Researcher: The binder covers a patch of strands and neighbouring loops on a molluscan protein, Cysteine-rich DPF motif domain-containing protein 1.

The target sequence is MADDKQHDRRVFSCTTCDFTVDYHYKGRKPPFANCILLHEECYVLKDPFSTSGGFVTVGGLCSMCNRDVCLSNGCSLFYTQRFCTNCSVKHIQEFPHELQQEIMHKLKS

The starting 65-residue minibinder is SMEELERELVRMGERIAEFMKSPGAKELNFYFPLPDGRVFQVFLDLEEDVDEQLRRAMEEIRRLQ

Folding the sequences together gives this model.
Amino acid sequence: MADDKQHDRRVFSCTTCDFTVDYHYKGRKPPFANCILLHEECYVLKDPFSTSGGFVTVGGLCSMCNRDVCLSNGCSLFYTQRFCTNCSVKHIQEFPHELQQEIMHKLKS
Amino acid sequence: SMEELERELVRMGERIAEFMKSPGAKELNFYFPLPDGRVFQVFLDLEEDVDEQLRRAMEEIRRLQ
């Protein structure tokens, strides 16, 4: 049952590392930047120092397991969609050969 | 316009230090909406030299003008 989300803290935690941060918005169209549609659902922080409405994306969701992952190469990769390290390794044969080599070299199991 | 964006990029190193006191942060993706509707995007790898990455982003902005 997913019924009581208005009281939840807006905390992003990467499932692969210990990065944790409060976020302002989760989605593809931040309300403070109407002209932008993100390529994926992202956790977004408003930049409090920006005079032009700038913002930062810090993570997203794995398209295979739906777990939260940050943007670090050790935690996720983006190939048409975002995939966490675990799913990238488990399904490595489904990636192009050149990307398979990068998955093996950049990711530490 | 572009001068304001360049000023924000120069100060971004200070902002990153504030955002990234968390020990897990390694990469960030910044979006800067411009008044004319364009969006400038900067990918930063916090494990590398951030100041140099910002200098490269500044040079890219100047080439677009």

Modeller: Every structure and binding outcome here is a prediction, with no affinity measurement behind it. At the start, the binder's first strand pairs with target F55 and T57 through backbone hydrogen bonds, while its first helix lies against target F19, L45, D47 and F49. We compare each variant with the best so far, called the reference.

Researcher: True or false: with F30N and V39M, predicted binding no longer matches the start.

Modeller: True, it is weaker, so the start stays the reference. Binder F30, in the first strand, rests on target V56, and V39, in the second, on target I36. The variant has no reliably placed complex, and neither swap can be singled out.

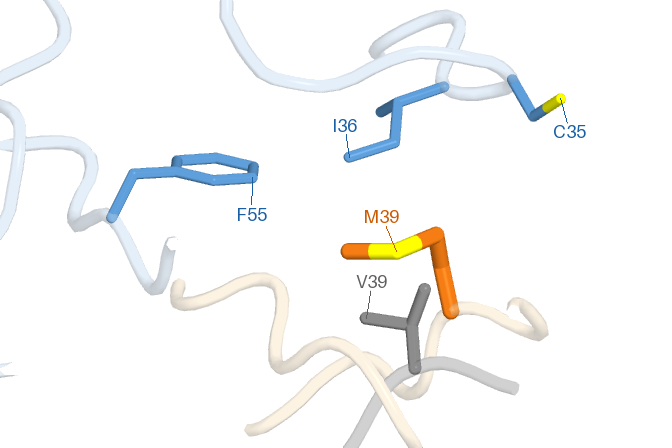
V39M near target C35, I36 and F55, with the old side chain gray, the new one orange and target residues blue. Each close-up shows one of several predicted models, with close polar atoms joined by dashes; some don't hold up in repeat predictions, and the text doesn't count them.

Researcher: Tell me plainly whether E27S helps or harms binding.

Modeller: It helps greatly in the prediction and becomes the reference. In the first strand, glutamate touches target L71 and S72, while serine keeps only L71. Elsewhere, binder E14 gains target F49, binder F19 gains target V56, and binder P23 forms a backbone hydrogen bond with target T20. A small, uncharged residue may let the helix settle better.

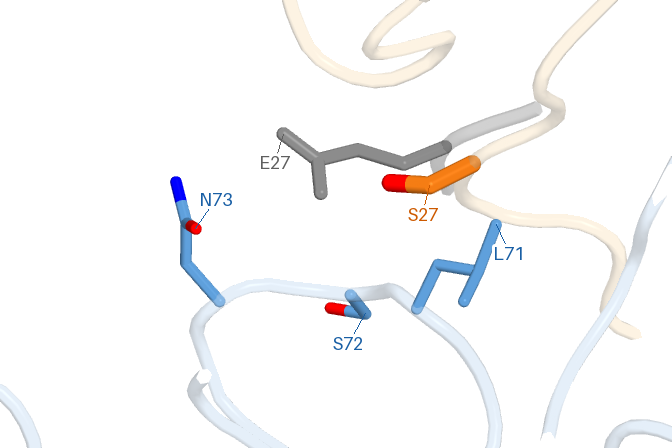
E27S beside target L71, S72 and N73.

Researcher: Describe the predicted consequence of F43L.

Modeller: Improvement. This second-strand swap is carried forward. Phenylalanine sits against target L71, whereas the smaller leucine hardly reaches it, so the contacts don't explain the gain.

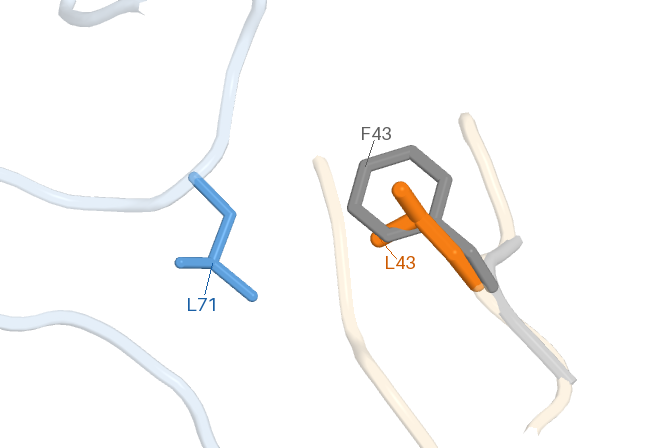
F43L beside target L71.

Researcher: Consider F19Y with L28F. Does the pair raise, lower or preserve binding?

Modeller: It lowers predicted binding, so neither is kept. At binder helix position 19, tyrosine retains target L45 and V56 but loses P48. At strand position 28, phenylalanine adds target F19 to leucine's V56 and V58. This variant alone can't separate their effects.

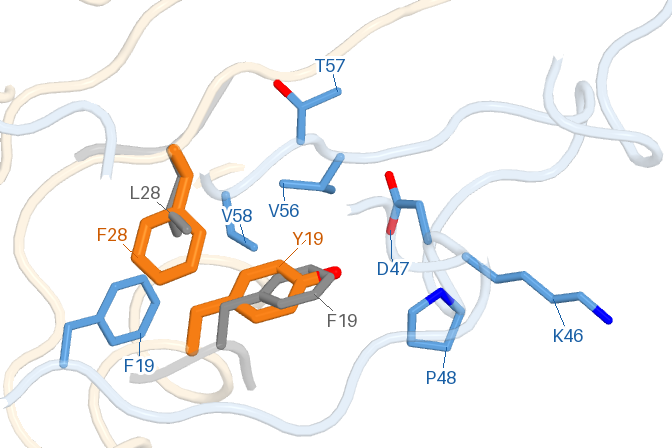
F19Y and L28F among target F19, P48, V56 and V58.

Researcher: After R11L, does the binder attach better than before?

Modeller: No, it is expected to attach about as before, and R11 stays. The helix arginine leans on target F49, while leucine finds no lasting partner, suggesting that this contact contributes little.

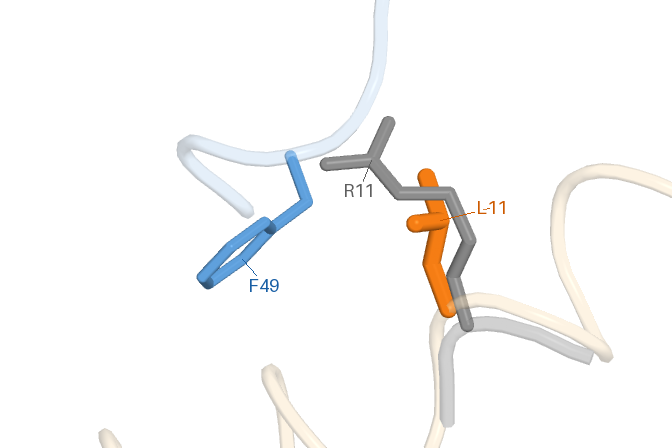
R11L beside target F49.

Researcher: True or false: with F19Y alone, binding no longer matches the reference.

Modeller: True, it is predicted to bind less well, and the reference stands. Tyrosine again keeps target L45 and V56 without P48, and binder E18 loses target F49. The added hydroxyl may suit this largely nonpolar spot poorly, at least with the helix as it is.

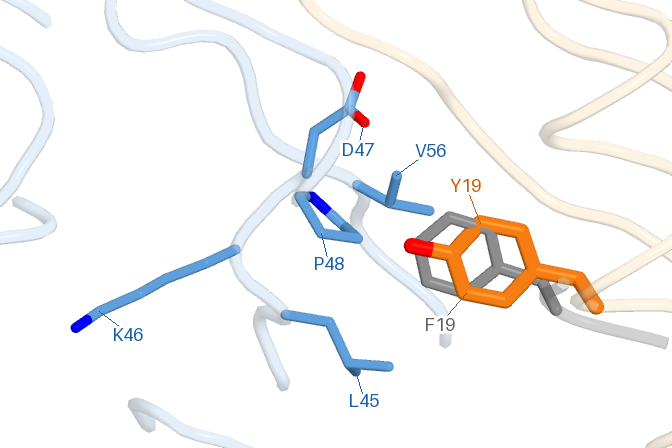
F19Y among target L45, P48 and V56.

Researcher: Does L28F alone help or harm?

Modeller: Neither, really, in the prediction, so L28 stays. The ring keeps target V56 and V58 and reaches target F19, and binder L43 now meets target L71, all without benefit. That points to F19Y as the cost in the earlier pair.

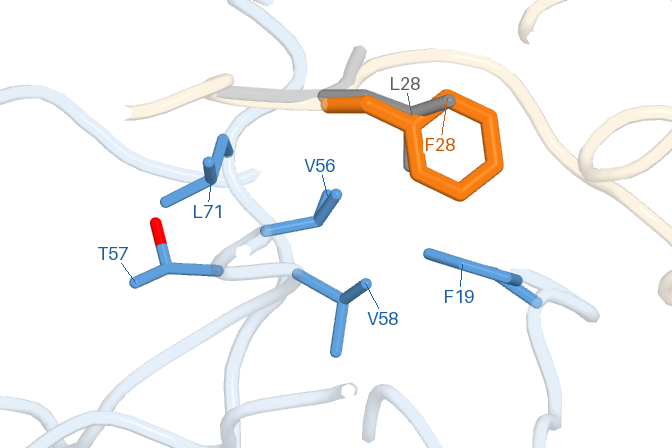
L28F among target F19, V56, V58 and L71.

Researcher: Give me a verdict on the computed effect of F30Y.

Modeller: Decline. We keep F30. Both rings rest on target V56, and tyrosine adds a hydrogen bond to target D47. However, binder R15 loses its salt bridge to D47 and its hydrogen bond to the target F49 backbone. The hydroxyl may compete with arginine for the same carboxylate.

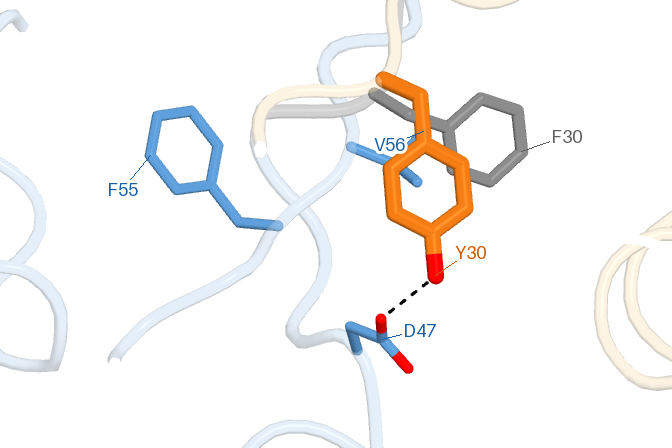
F30Y near target D47, F55 and V56.

Researcher: Consider R15V. Is binding raised, lowered or preserved?

Modeller: Lowered, as modelled, so R15 remains in the helix. Valine still touches target F49, but its side chain can neither bond to that backbone nor pair with target D47. Binder R11 takes over the backbone bond, and binder E8 reaches target S50 and S52, apparently without making up the loss.

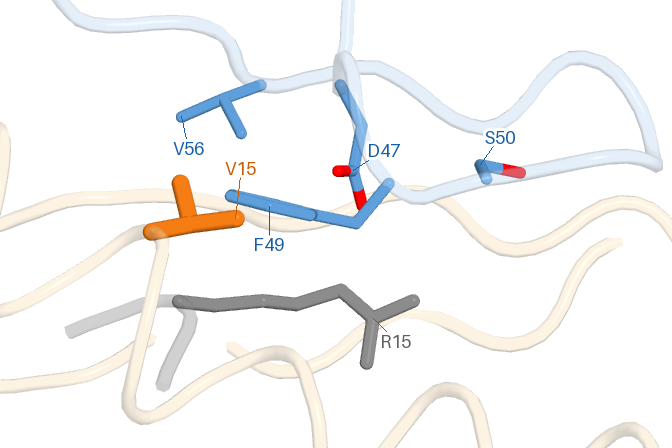
R15V near target D47, F49 and S50.

Researcher: Could you say whether the binder attaches better after K26S?

Modeller: No, it is predicted to attach far less well, and K26 stays. This loop lysine forms a salt bridge with target D18 and lies against target S72. Serine hydrogen-bonds to S72 but lacks the length and charge for the bridge, which is the likely cost.

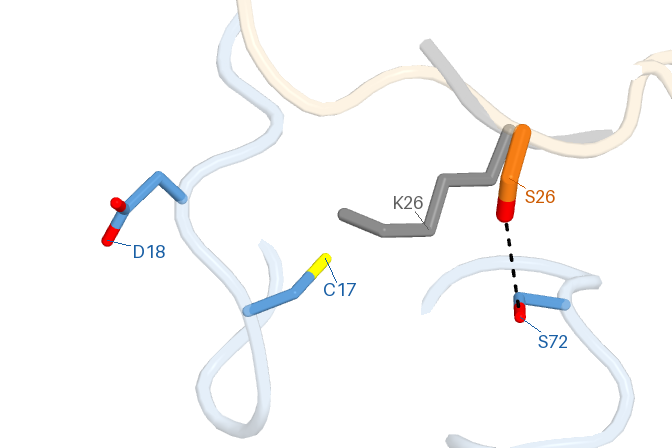
K26S near target C17, D18 and S72.

Researcher: True or false: with F19Y and P23I, binding no longer matches the reference.

Modeller: True, it is predicted to bind better, and both swaps enter the reference. At the helix end, proline only grazes target D18, F19 and T20, whereas isoleucine sits against target V21. Binder residue 19 keeps target P48 and trades L45 and V56 for F49. Binder N29 and Y31 gain hydrogen bonds to target T57, though R15 loses its bond to the target F49 backbone. Since F19Y alone hurts, P23I appears to make the difference, but whether it needs the tyrosine is untested.

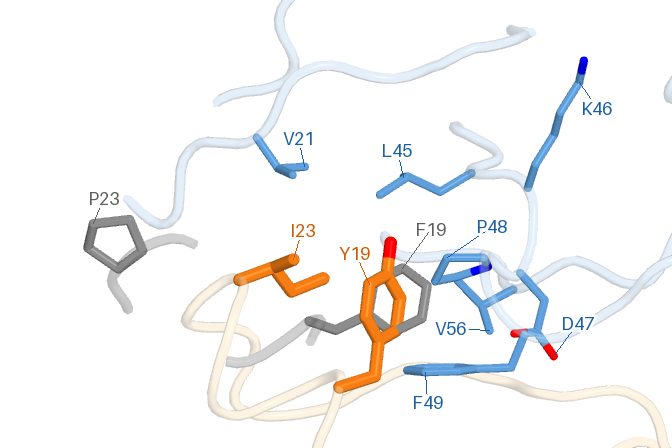
F19Y and P23I among target V21, L45, P48, F49 and V56.

Researcher: Plainly, does G24Y help or harm?

Modeller: It harms predicted binding badly, so G24 stays. Either residue only brushes target F19 from this loop. Despite gains elsewhere, binder L28 loses target V58, and the new hydrogen bonds to target T57 disappear. Glycine may permit a backbone turn that tyrosine strains.

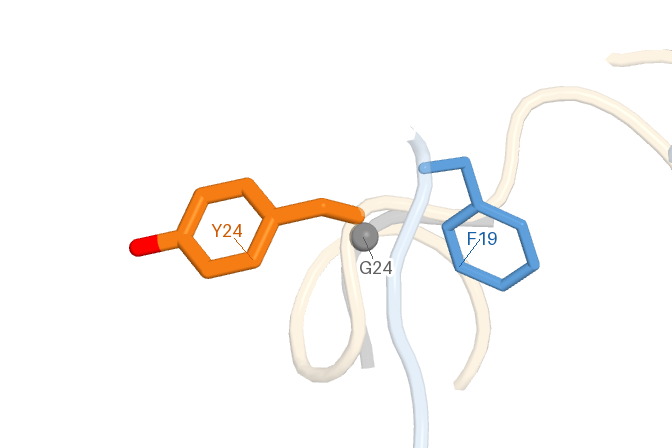
G24Y beside target F19.

Researcher: What is the expected effect of S27A on binding?

Modeller: None. The reference keeps serine. Alanine retains target L71 and lets go of S72, while binder I16 gains target D47, P48 and F49 and some other contacts lapse. Small size may matter more here than the hydroxyl.

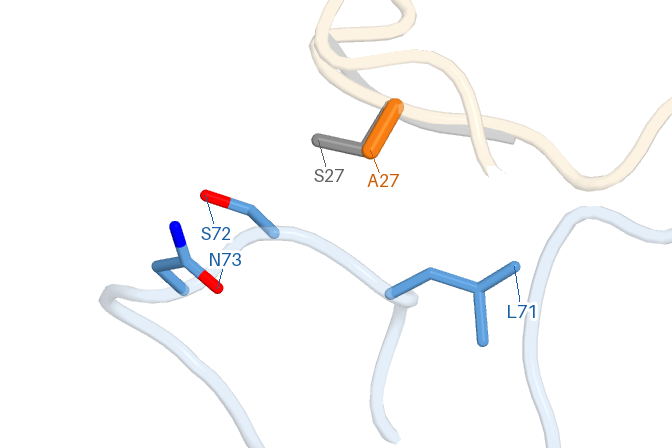
S27A beside target L71, S72 and N73.

Researcher: Consider Y31I. Does it raise, lower or preserve binding?

Modeller: It lowers modelled binding, so Y31 remains. This first-strand tyrosine spans target L38, F55 and T57 and hydrogen-bonds to T57. Isoleucine touches target I36 and F55, with a backbone bond to F55, but gives up L38 and T57. The broad ring with its polar tip seems the better match.

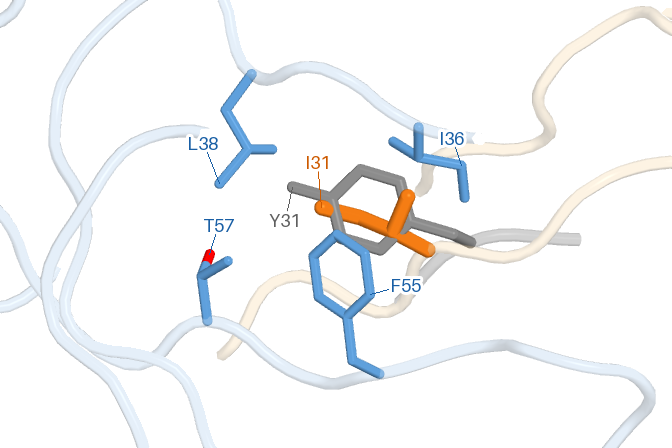
Y31I among target I36, L38, F55 and T57.

Researcher: After I23V and G24Y together, does the binder attach better?

Modeller: No, far less well in the prediction, and both are dropped. Valine meets target F19 instead of V21, while tyrosine only skims target D18 and F19. The binder shifts, and its N29 and Y31 lose hydrogen bonds to target T57. G24Y is very damaging alone, so valine's share is unclear.

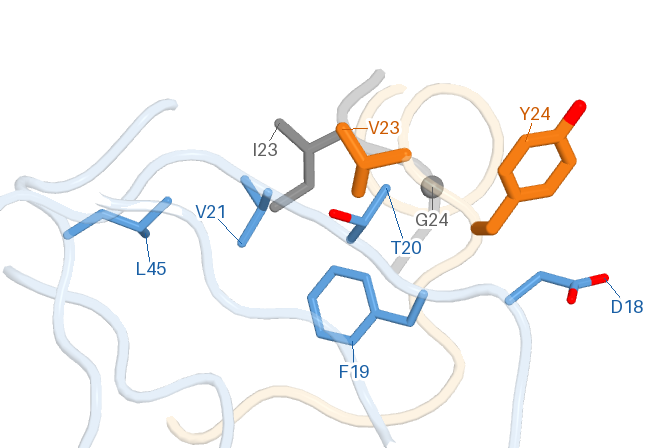
I23V and G24Y near target D18, F19, T20 and V21.

Researcher: True or false: with I23G and L28K, binding no longer matches the reference.

Modeller: True, it is predicted to be far weaker, and the reference holds. Binder I23 covers target V21, and L28 covers target V56 and V58, but the variant's placement is too uncertain to read contacts from. Removing one hydrophobic side chain and putting a charge against valines could each contribute.

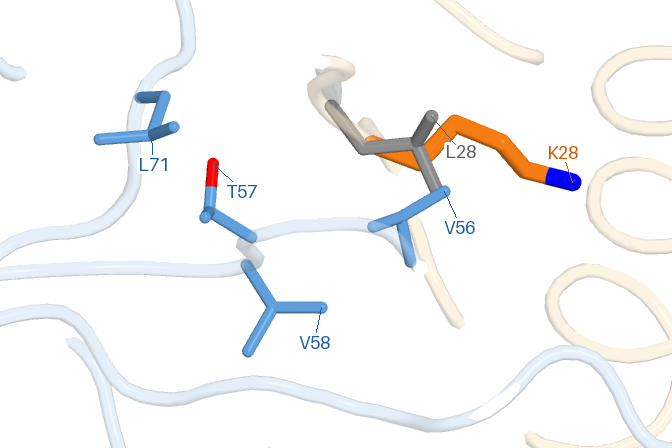
L28K near target V56, T57, V58 and L71.

Researcher: Which design is best overall?

Modeller: The one carrying F19Y, P23I, E27S and F43L. Its interface is confidently modelled, and its predicted binding is far better than the start's.

Its sequence is SMEELERELVRMGERIAEYMKSIGAKSLNFYFPLPDGRVFQVLLDLEEDVDEQLRRAMEEIRRLQ

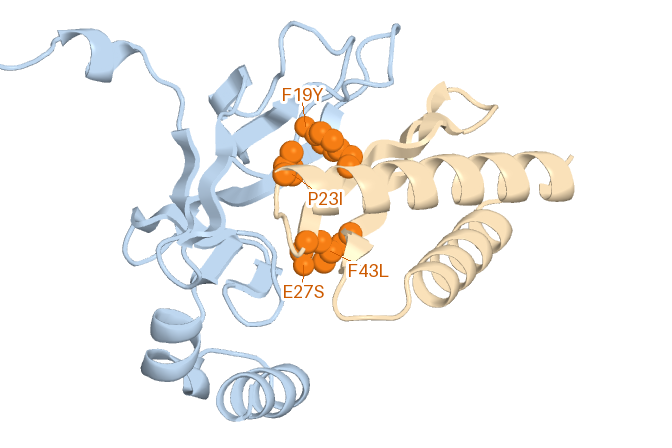
The whole final complex, with the target pale blue, the binder pale orange and side chains that differ from the start as orange spheres.

Researcher: What does this target want from a binder?

Modeller: The predictions favor a binder strand with N29 hydrogen-bonded to target T57, leucine or phenylalanine at 28 over target V56 and V58, and Y31 across target L38, F55 and T57. They favor positive side chains at binder 15 and 26, facing target D47 and D18, and hydrophobic I23 against target V21. Near target L71, they prefer serine or alanine at binder 27 and leucine over phenylalanine at 43.

On the binder, they argue against replacing G24 or F30 with tyrosine, using Y19 without I23, and trading the hydrophobic pairs at 23 and 28 or 30 and 39 for the alternatives tried. Above all, they caution against buying a new hydrogen bond at the price of an existing salt bridge.